# Fitting a Minibinder to a Basic Protein Surface

A surface rich in lysine and arginine poses a problem of balance. Its positive charges invite acidic partners, but burying a charge costs water, and the long stems of these side chains also offer room for nonpolar packing. The target here, a DUF4248 domain-containing protein from unclassified Bacteroides, presents such a surface across helices and loops.

Target sequence: MHQTLTPRSYGVKELASIYFPNIAPASASIRLKRWIRTTPALLTALAETNYRLSSRILTPRQVEIICTEFGQP

Starting design, a 93-residue minibinder: MSREEIAVFVVRIRAFLRSQKGKSEDEKFELMEKAADILLRRGLDEDDIEAIFDAVMDEEAGDELFERYLSKSPSDYRPYYELAESVIREVAQ

Here is the predicted structure of the unmutated complex.
């Protein structure tokens, strides 16, 4: 479910804060990257978009991929 | 923080994570989250903390920073070294 997100580019810290609003943005960024790194299907899908763990900005496509995986438990 | 100051944190944190034999990648990310939280409590700026951990996660960038900046241009980075070691000690508890 992507009910709170608009289709656009997001900063990694910005998007992570939406998923983890109760922790500091820098820590949320690390946690989001942890989820990506430990979810093989997601990591593979993002690799097709030239995603890197050091990325600070996500394209709308990358955001869509992440939200599809994490917005549907 | 300057590039050299960031490099001190990156090098020390990477060395610590590499020393954590037997820990999963997930457990090592948890250590990074703890370290980031400690740095926030110590008053570091969030943008600097993000830069540190982005470089920690990019293994080639971290090693290159150490070789290029710390080796070639020694400076008075001892307070940053001591801060990094203090953070690592707290994380390791």
């Amino acid at each position: 479910m992507h009910q709170t997100l608009t289709p656009r580019s997001y900063g990694v810290k910005e998007l992570a804060s939406i998923y983890f609003p109760n922790i500091a943005p820098a820590s949320a960024s690390i946690r989001l990257k942890r989820w990506i790194r430990t979810t093989p299907a997601l990591l593979t899908a993002l690799a097709e978009t030239n995603y890197r763990l050091s990325s600070r900005i996500l394209t709308p496509r990358q955001v869509e991929i992440i939200c599809t995986e994490f917005g549907q438990p | 923080m300057s590039r050299e100051e960031i490099a001190v944190f990156v090098v020390r944190i990477r060395a610590f994570l590499r020393s954590q034999k037997g820990k999963s990648e997930d457990e090592k990310f948890e250590l990074m989250e703890k370290a980031a939280d400690i740095l926030l409590r110590r008053g570091l700026d969030e943008d600097d903390i993000e830069a540190i951990f982005d470089a920690v996660m990019d293994e080639e960038a971290g090693d290159e920073l150490f070789e290029r900046y710390l080796s070639k241009s020694p400076s008075d980075y001892r307070p940053y070294y001591e801060l990094a070691e203090s953070v690592i000690r707290e994380v390791a508890q």

All structures and binding outcomes below are computed predictions, and none comes from an experiment.

The binder engages the target mainly through its helices 2 and 3. Each variant carries one or more replacements in the binder and is compared with the baseline, the best design up to that point.

## 1. Met32Arg + Phe53Leu

Following Met32Arg + Phe53Leu, the complex is predicted to be less stable. In the baseline, binder Met32 on helix 2 only grazes target Ile30, while binder Phe53 on helix 3 packs against it. The variant has no reliable pose. Either added positive charge near a basic surface or loss of the ring could be responsible, and the starting design is retained.

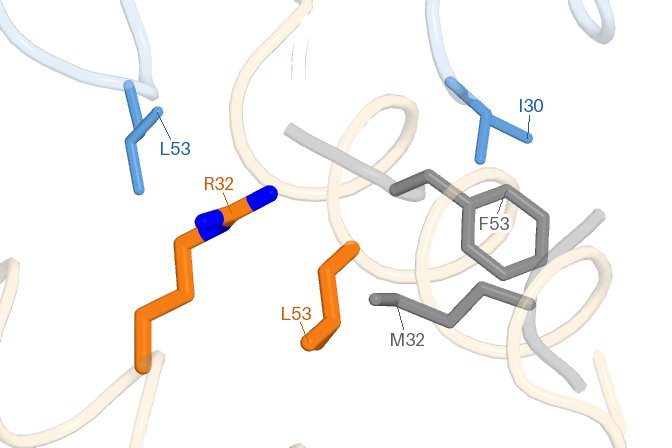
Met32Arg + Phe53Leu near target Ile30 and Leu53, with old side chains in gray, new ones in orange and target residues in blue. In every panel, a dashed line is a polar contact in that particular model; some don't hold up in repeat predictions, and the text doesn't count them.

## 2. Glu33Asp

Introducing Glu33Asp lowers the predicted affinity. Binder Glu33, on helix 2, packs against target Ile30 and Arg31 and forms salt bridges with target Arg31 and Arg34. Aspartate keeps the charge but is one methylene shorter, and the placement of the binder becomes uncertain. Reach probably matters here, so glutamate stays.

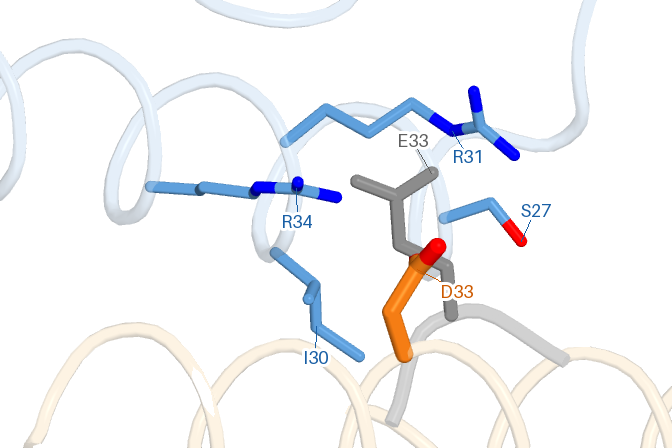
Glu33Asp with target Ser27, Ile30, Arg31 and Arg34.

## 3. Glu33Tyr

For Glu33Tyr, the predicted effect on binding is unfavorable. Tyrosine has ample length and could in principle stack on an arginine, but it cannot replace the salt bridges to target Arg31 and Arg34. No convincing pose emerges, suggesting that size cannot substitute for charge. The baseline stands.

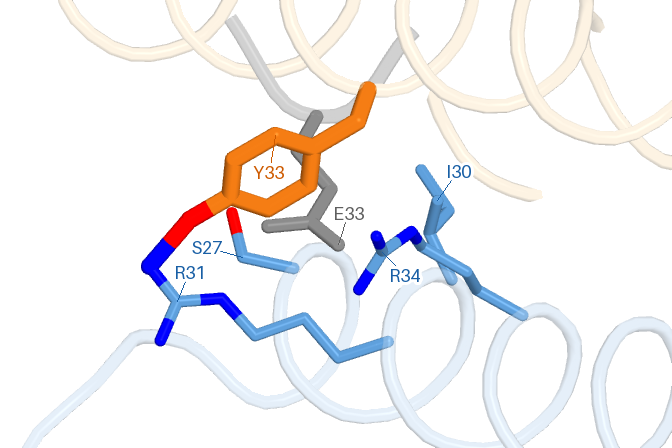
Glu33Tyr beside target Ile30, Arg31 and Arg34.

## 4. Glu33Ala

With Glu33Ala, the complex is expected to form less readily. Alanine suits a helix, but it removes both the carboxylate and most of the stem that lies against target Ile30 and Arg31. The pose is again unresolved. Together, these replacements suggest that binder position 33 needs length and negative charge at once, and Glu33 remains.

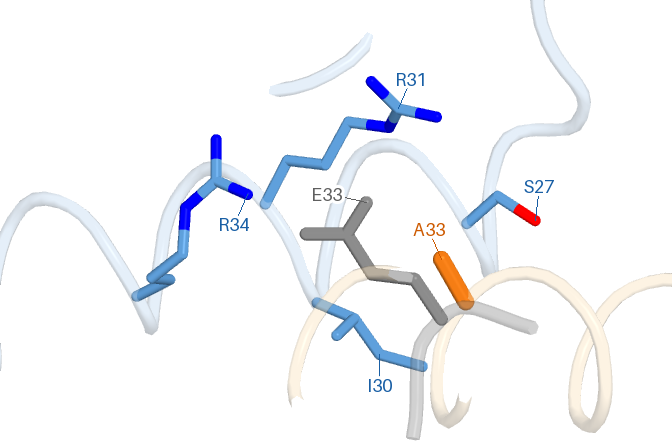
Glu33Ala shown with target Ile30, Arg31 and Arg34.

## 5. Phe29Leu

The predicted outcome of Phe29Leu is a loss of engagement. Binder Phe29, on helix 2, rests against target Arg34 and Arg37. Leucine is also hydrophobic, but it lacks the flat aromatic face that packs well against arginine, which may explain why the variant finds no dependable pose. It is set aside.

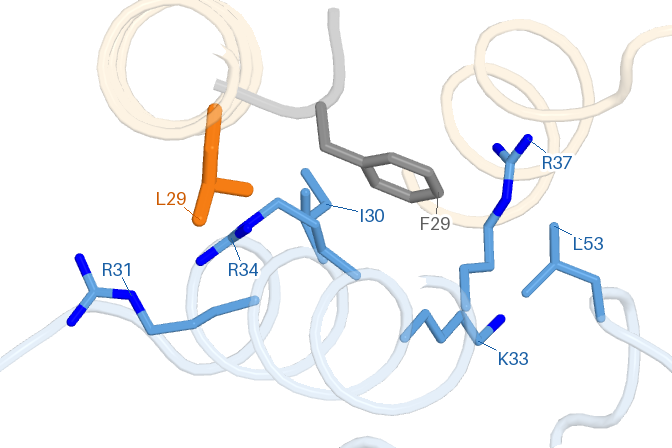
Phe29Leu among target Lys33, Arg34 and Arg37.

## 6. Asp37Glu

Asp37Glu leaves the binder's predicted grip on the target about the same. Binder Asp37, on helix 2, hydrogen bonds to target Ser27, whereas the longer glutamate only brushes it. Elsewhere, binder Glu30 gains packing against target Arg34. The changes may offset each other, or the hydrogen bond may contribute little. The baseline keeps Asp37.

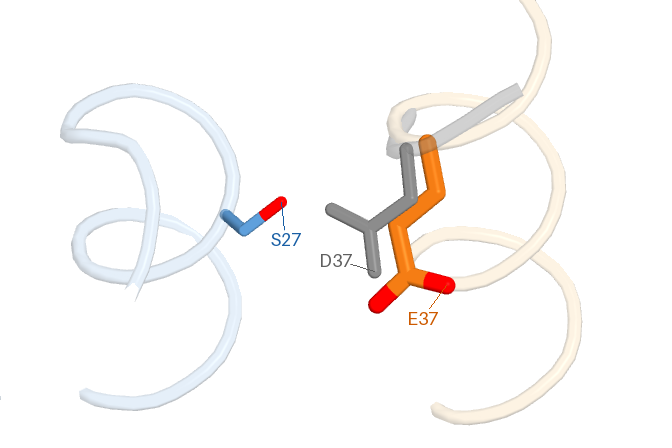
Asp37Glu next to target Ser27.

## 7. Glu46Gln

Following Glu46Gln, the modelled complex is more stable. Binder Glu46, on helix 3, packs against target Pro25. Glutamine preserves this contact and adds a hydrogen bond to the backbone of target Ala26. A neutral amide is plausibly easier to settle against this uncharged patch than a carboxylate. This variant becomes the baseline.

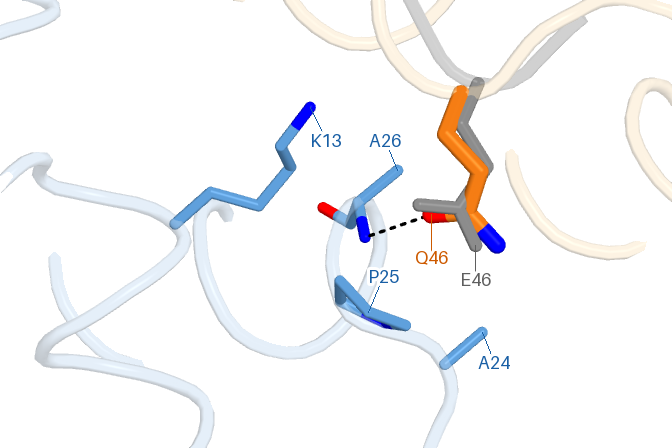
Glu46Gln with target Lys13, Ala24, Pro25 and Ala26.

## 8. Phe29Gln + Glu30Gln

Introducing Phe29Gln + Glu30Gln sharply lowers the predicted affinity. In the new baseline, binder Phe29 packs against target Lys33, Arg34 and Arg37, and its helix 2 neighbor Glu30 both packs and forms a salt bridge with that same Arg34. The glutamines remove a ring and a charge together, leaving no trustworthy pose and no way to divide the cost. Neither is kept.

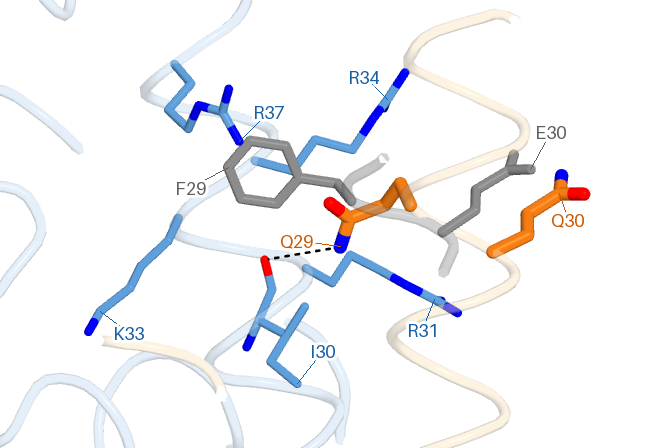
Phe29Gln + Glu30Gln facing target Lys33, Arg34 and Arg37.

## 9. Glu33Asp + Phe53Trp

For Glu33Asp + Phe53Trp, the binding prediction is strongly unfavorable. Both original binder residues pack on target Ile30, and Glu33 also pairs with target Arg31 and Arg34. Shortening one while enlarging the other leaves the pose undefined. Because Glu33Asp already fares poorly alone in variant 2, this says little about tryptophan itself. The baseline is unchanged.

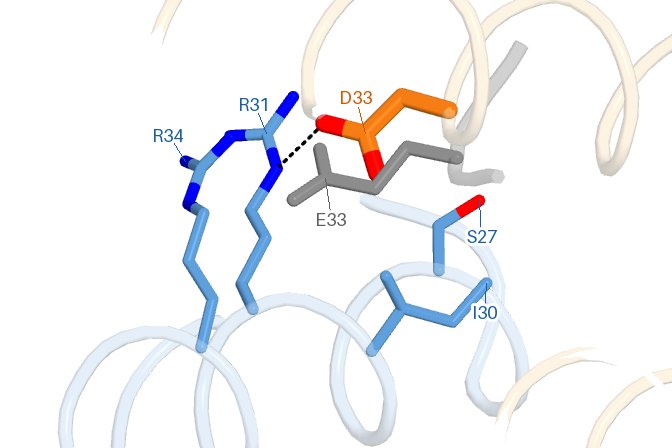
The Glu33Asp replacement with target Ile30, Arg31 and Arg34.

## 10. Phe53Leu

With Phe53Leu alone, the complex is expected to form far less readily, and no credible pose is found. The smaller leucine probably cannot cover target Ile30 as the binder's phenyl ring does. This isolates a replacement from variant 1, though on a newer baseline, and shows that it is costly without Met32Arg. Phe53 stays.

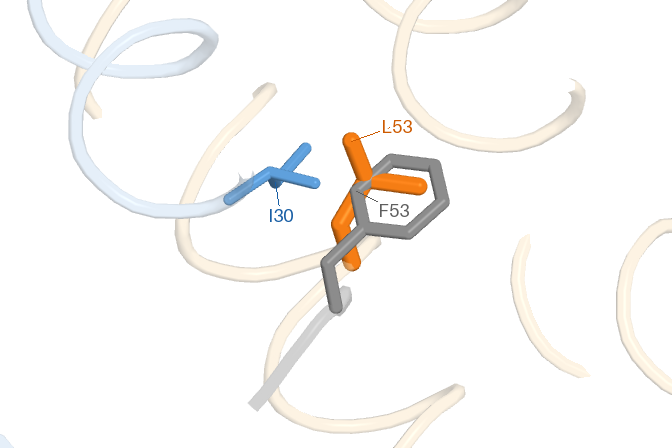
Phe53Leu beside target Ile30.

## 11. Phe29Asn + Leu40Val

The computed outcome of Phe29Asn + Leu40Val is weaker engagement. On helix 2, binder Phe29 lies against target Lys33, Arg34 and Arg37, while binder Leu40 only skims target Ala24 and Ser27. The variant cannot be placed with confidence. Loss of the ring is the likelier cause, although valine also favors helices less than leucine does. Both are discarded.

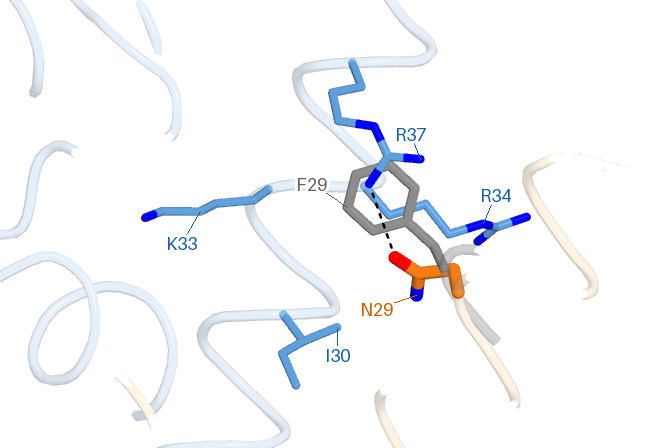
The Phe29Asn replacement with target Ile30, Lys33, Arg34 and Arg37.

## 12. Gln46Ile

Gln46Ile is predicted to make the binder hold the target much more weakly. Binder Gln46 combines packing on target Pro25 with a hydrogen bond to the backbone of target Ala26. Isoleucine's branched, nonpolar side chain cannot make that bond, and no clear pose survives. The position appears to need a polar tip, so Gln46 is retained.

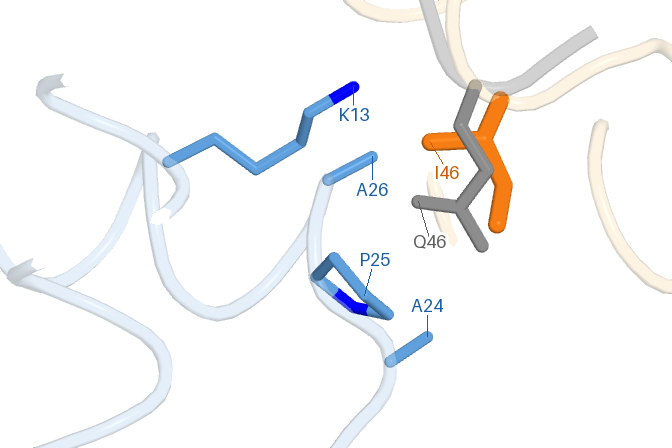
Gln46Ile near target Ala24, Pro25 and Ala26.

## 13. Glu25Gln + Phe29Ile

Following Glu25Gln + Phe29Ile, the predicted complex is much less stable. Binder Glu25, on helix 2, forms a salt bridge with target Arg37, one of the residues on which binder Phe29 packs. The variant removes both charge and ring from around this arginine and has no settled pose. Their separate effects are unknown, and the baseline holds.

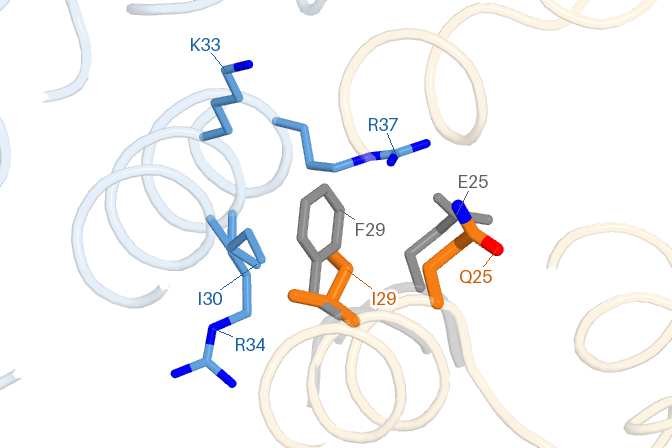
Glu25Gln + Phe29Ile with target Lys33, Arg34 and Arg37.

## 14. Asp54Glu

Introducing Asp54Glu reduces the expected affinity. Binder Asp54, on helix 3, forms a salt bridge with target Lys33 and packs on target Ser54. Glutamate keeps the Ser54 contact but trades Lys33 for packing and a salt bridge with target Arg56. The shorter side chain seems better placed to engage the lysine, and the replacement is dropped.

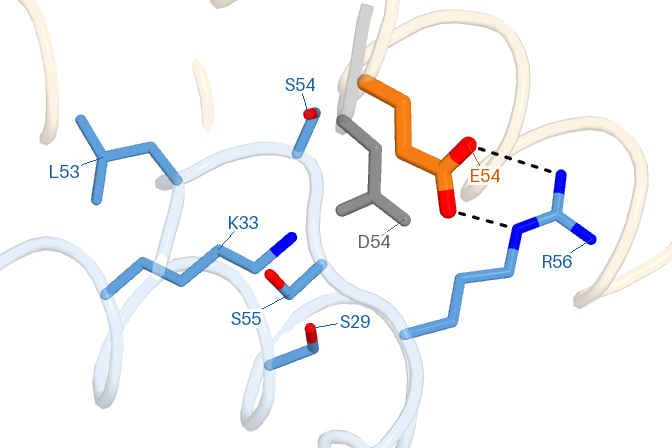
Asp54Glu among target Lys33, Ser54 and Arg56.

## 15. Gln46Glu + Ala51Lys

For Gln46Glu + Ala51Lys, the modelled effect on binding is unfavorable. The restored binder Glu46 retains the hydrogen bond to the backbone of target Ala26 but loses packing on target Pro25. Binder Ala51, on helix 3, has no persistent target contact, and lysine there just reaches target Arg56, a like charge. Either replacement could hurt, and neither is carried forward.

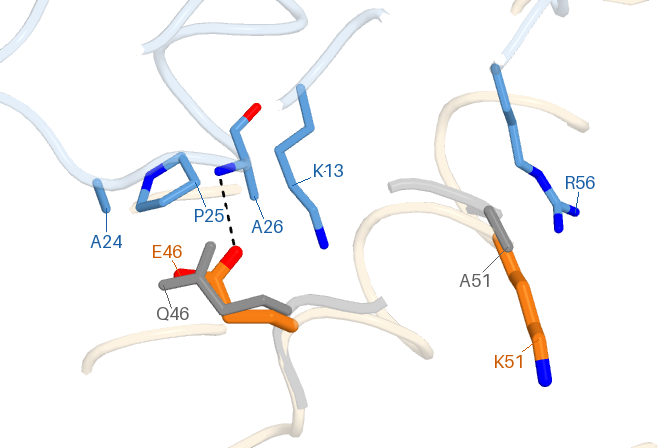
Gln46Glu + Ala51Lys with target Pro25, Ala26 and Arg56.

## 16. Asp54Ile

With Asp54Ile, the complex is predicted to form much less readily. Binder Asp54 meets a polar region formed by target Lys33 and Ser54. Isoleucine offers neither a charge nor a hydrogen-bonding side chain to these partners, which probably accounts for the lack of a reliable pose. The baseline stays as it is.

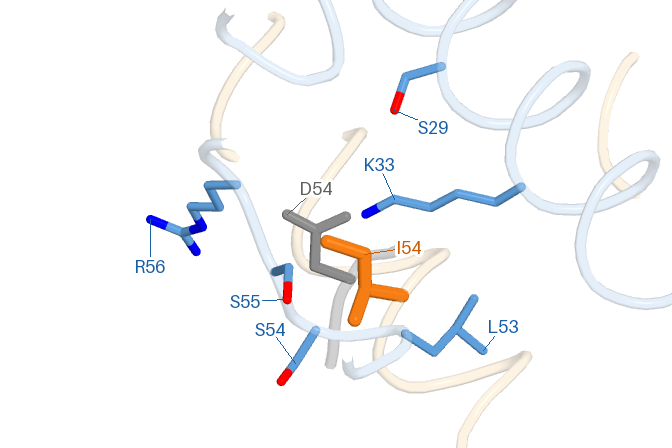
Asp54Ile beside target Lys33, Ser54 and Arg56.

## 17. Glu50Phe + Ala51Asp

The predicted outcome of Glu50Phe + Ala51Asp is improved engagement. Binder Glu50, on helix 3, packs on target Lys13 and Arg56 and forms a salt bridge with the lysine. Phenylalanine gives up that bridge but keeps the packing and extends it to target Ser29. Binder Asp51 adds a salt bridge to target Arg56, where alanine had no steady contact.

The pair seems to divide the work, with a ring against the basic side chains and an acid alongside. Neither replacement is tested alone, so the credit belongs to the pair, and both enter the baseline.

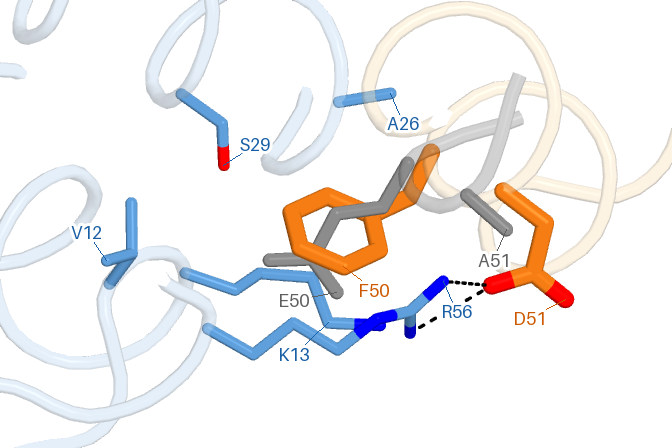
Glu50Phe + Ala51Asp with target Lys13, Ser29 and Arg56.

## 18. Phe50Trp + Asp54Glu

Phe50Trp + Asp54Glu is expected to make binding far weaker. In this baseline, binder Phe50 lies against target Lys13, Ser29 and Arg56, while binder Asp54 pairs with target Lys33 and Arg56 and packs on the latter. Enlarging both may crowd the region, and the pose becomes uncertain. Asp54Glu is already unfavorable in variant 14, so tryptophan's share is unclear. Neither is adopted.

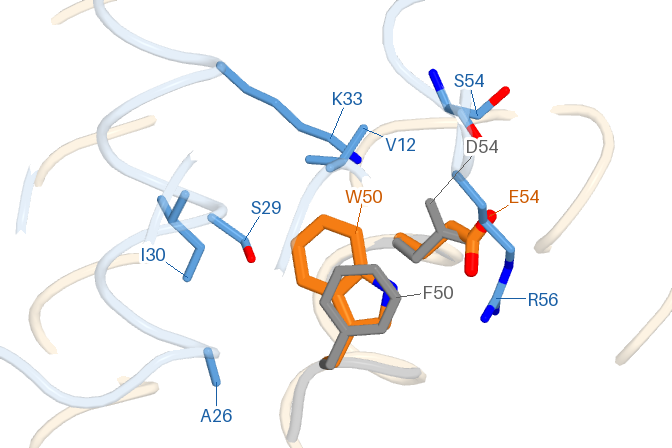
Phe50Trp + Asp54Glu laid onto the earlier design's pose, with target Ser29, Lys33, Ser54 and Arg56.

## 19. Asp54Asn

Following Asp54Asn, the complex is predicted to be much more stable. Binder Asn54 gives up the salt bridges to target Lys33 and Arg56, but it hydrogen bonds to Lys33 and to the backbone of target Ser54, and packs on Ser54 and Arg56. Elsewhere, binder Gln46 gains packing on target Ala24.

Asparagine keeps aspartate's length while adding a hydrogen bond donor, which may suit this loop's backbone. With binder Asp51 nearby to pair with target Arg56, a charge at binder position 54 may also be dispensable. This variant becomes the baseline.

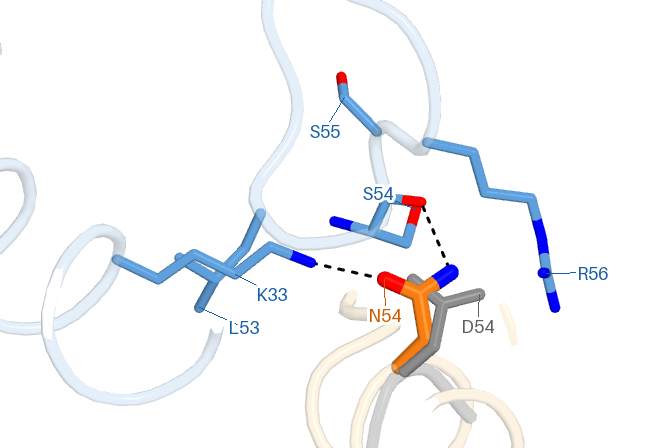
Asp54Asn with target Lys33, Ser54 and Arg56.

## The resulting design

The best design is variant 19, which carries Glu46Gln + Glu50Phe + Ala51Asp + Asp54Asn, all on helix 3. It is predicted to bind far better than the starting design, and its interface is modelled with confidence.

Final sequence: MSREEIAVFVVRIRAFLRSQKGKSEDEKFELMEKAADILLRRGLDQDDIFDIFNAVMDEEAGDELFERYLSKSPSDYRPYYELAESVIREVAQ

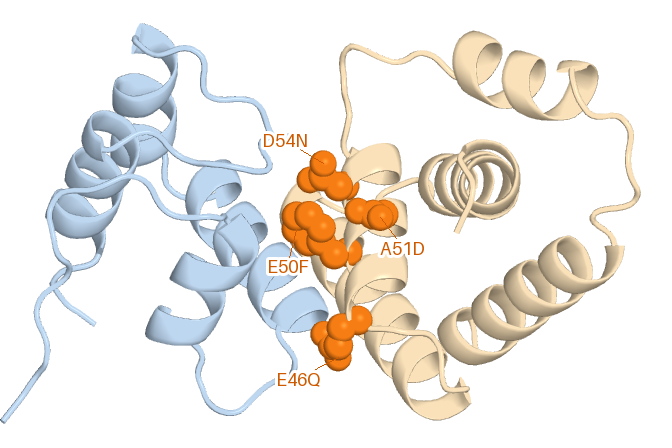
The whole final complex, with the target in pale blue, the binder in pale orange and side chains that differ from the start as orange spheres.

## What this target wants from a binder

The predictions favor a binder that combines aromatic packing with carefully placed acids. Binder Phe29 lies against target Lys33, Arg34, Arg37 and Leu53, while binder Phe53 and Met57 cover target Ile30. Binder Glu33 supplies the length and charge to meet target Arg31 and Arg34. Binder Phe50 and Asp51 are favored as a pair around target Arg56.

Further salt bridges join binder Glu25 and Glu59 to target Arg37, binder Asp26 to target Arg34, binder Asp47 to target Lys13, and binder Glu60 to target Arg52, although none is tested in isolation. Binder position 37 accepts either acid.

Where the binder meets the target's backbone, the predictions favor neutral amides: glutamine at binder position 46, by target Ala26, and the shorter asparagine at 54, by target Ser54. They argue against leucine in place of binder Phe29 or Phe53, a shorter or uncharged residue at 33, isoleucine at 46 or 54, and glutamate at 54. Even on this basic surface, an acid appears useful only where its reach and surroundings suit it.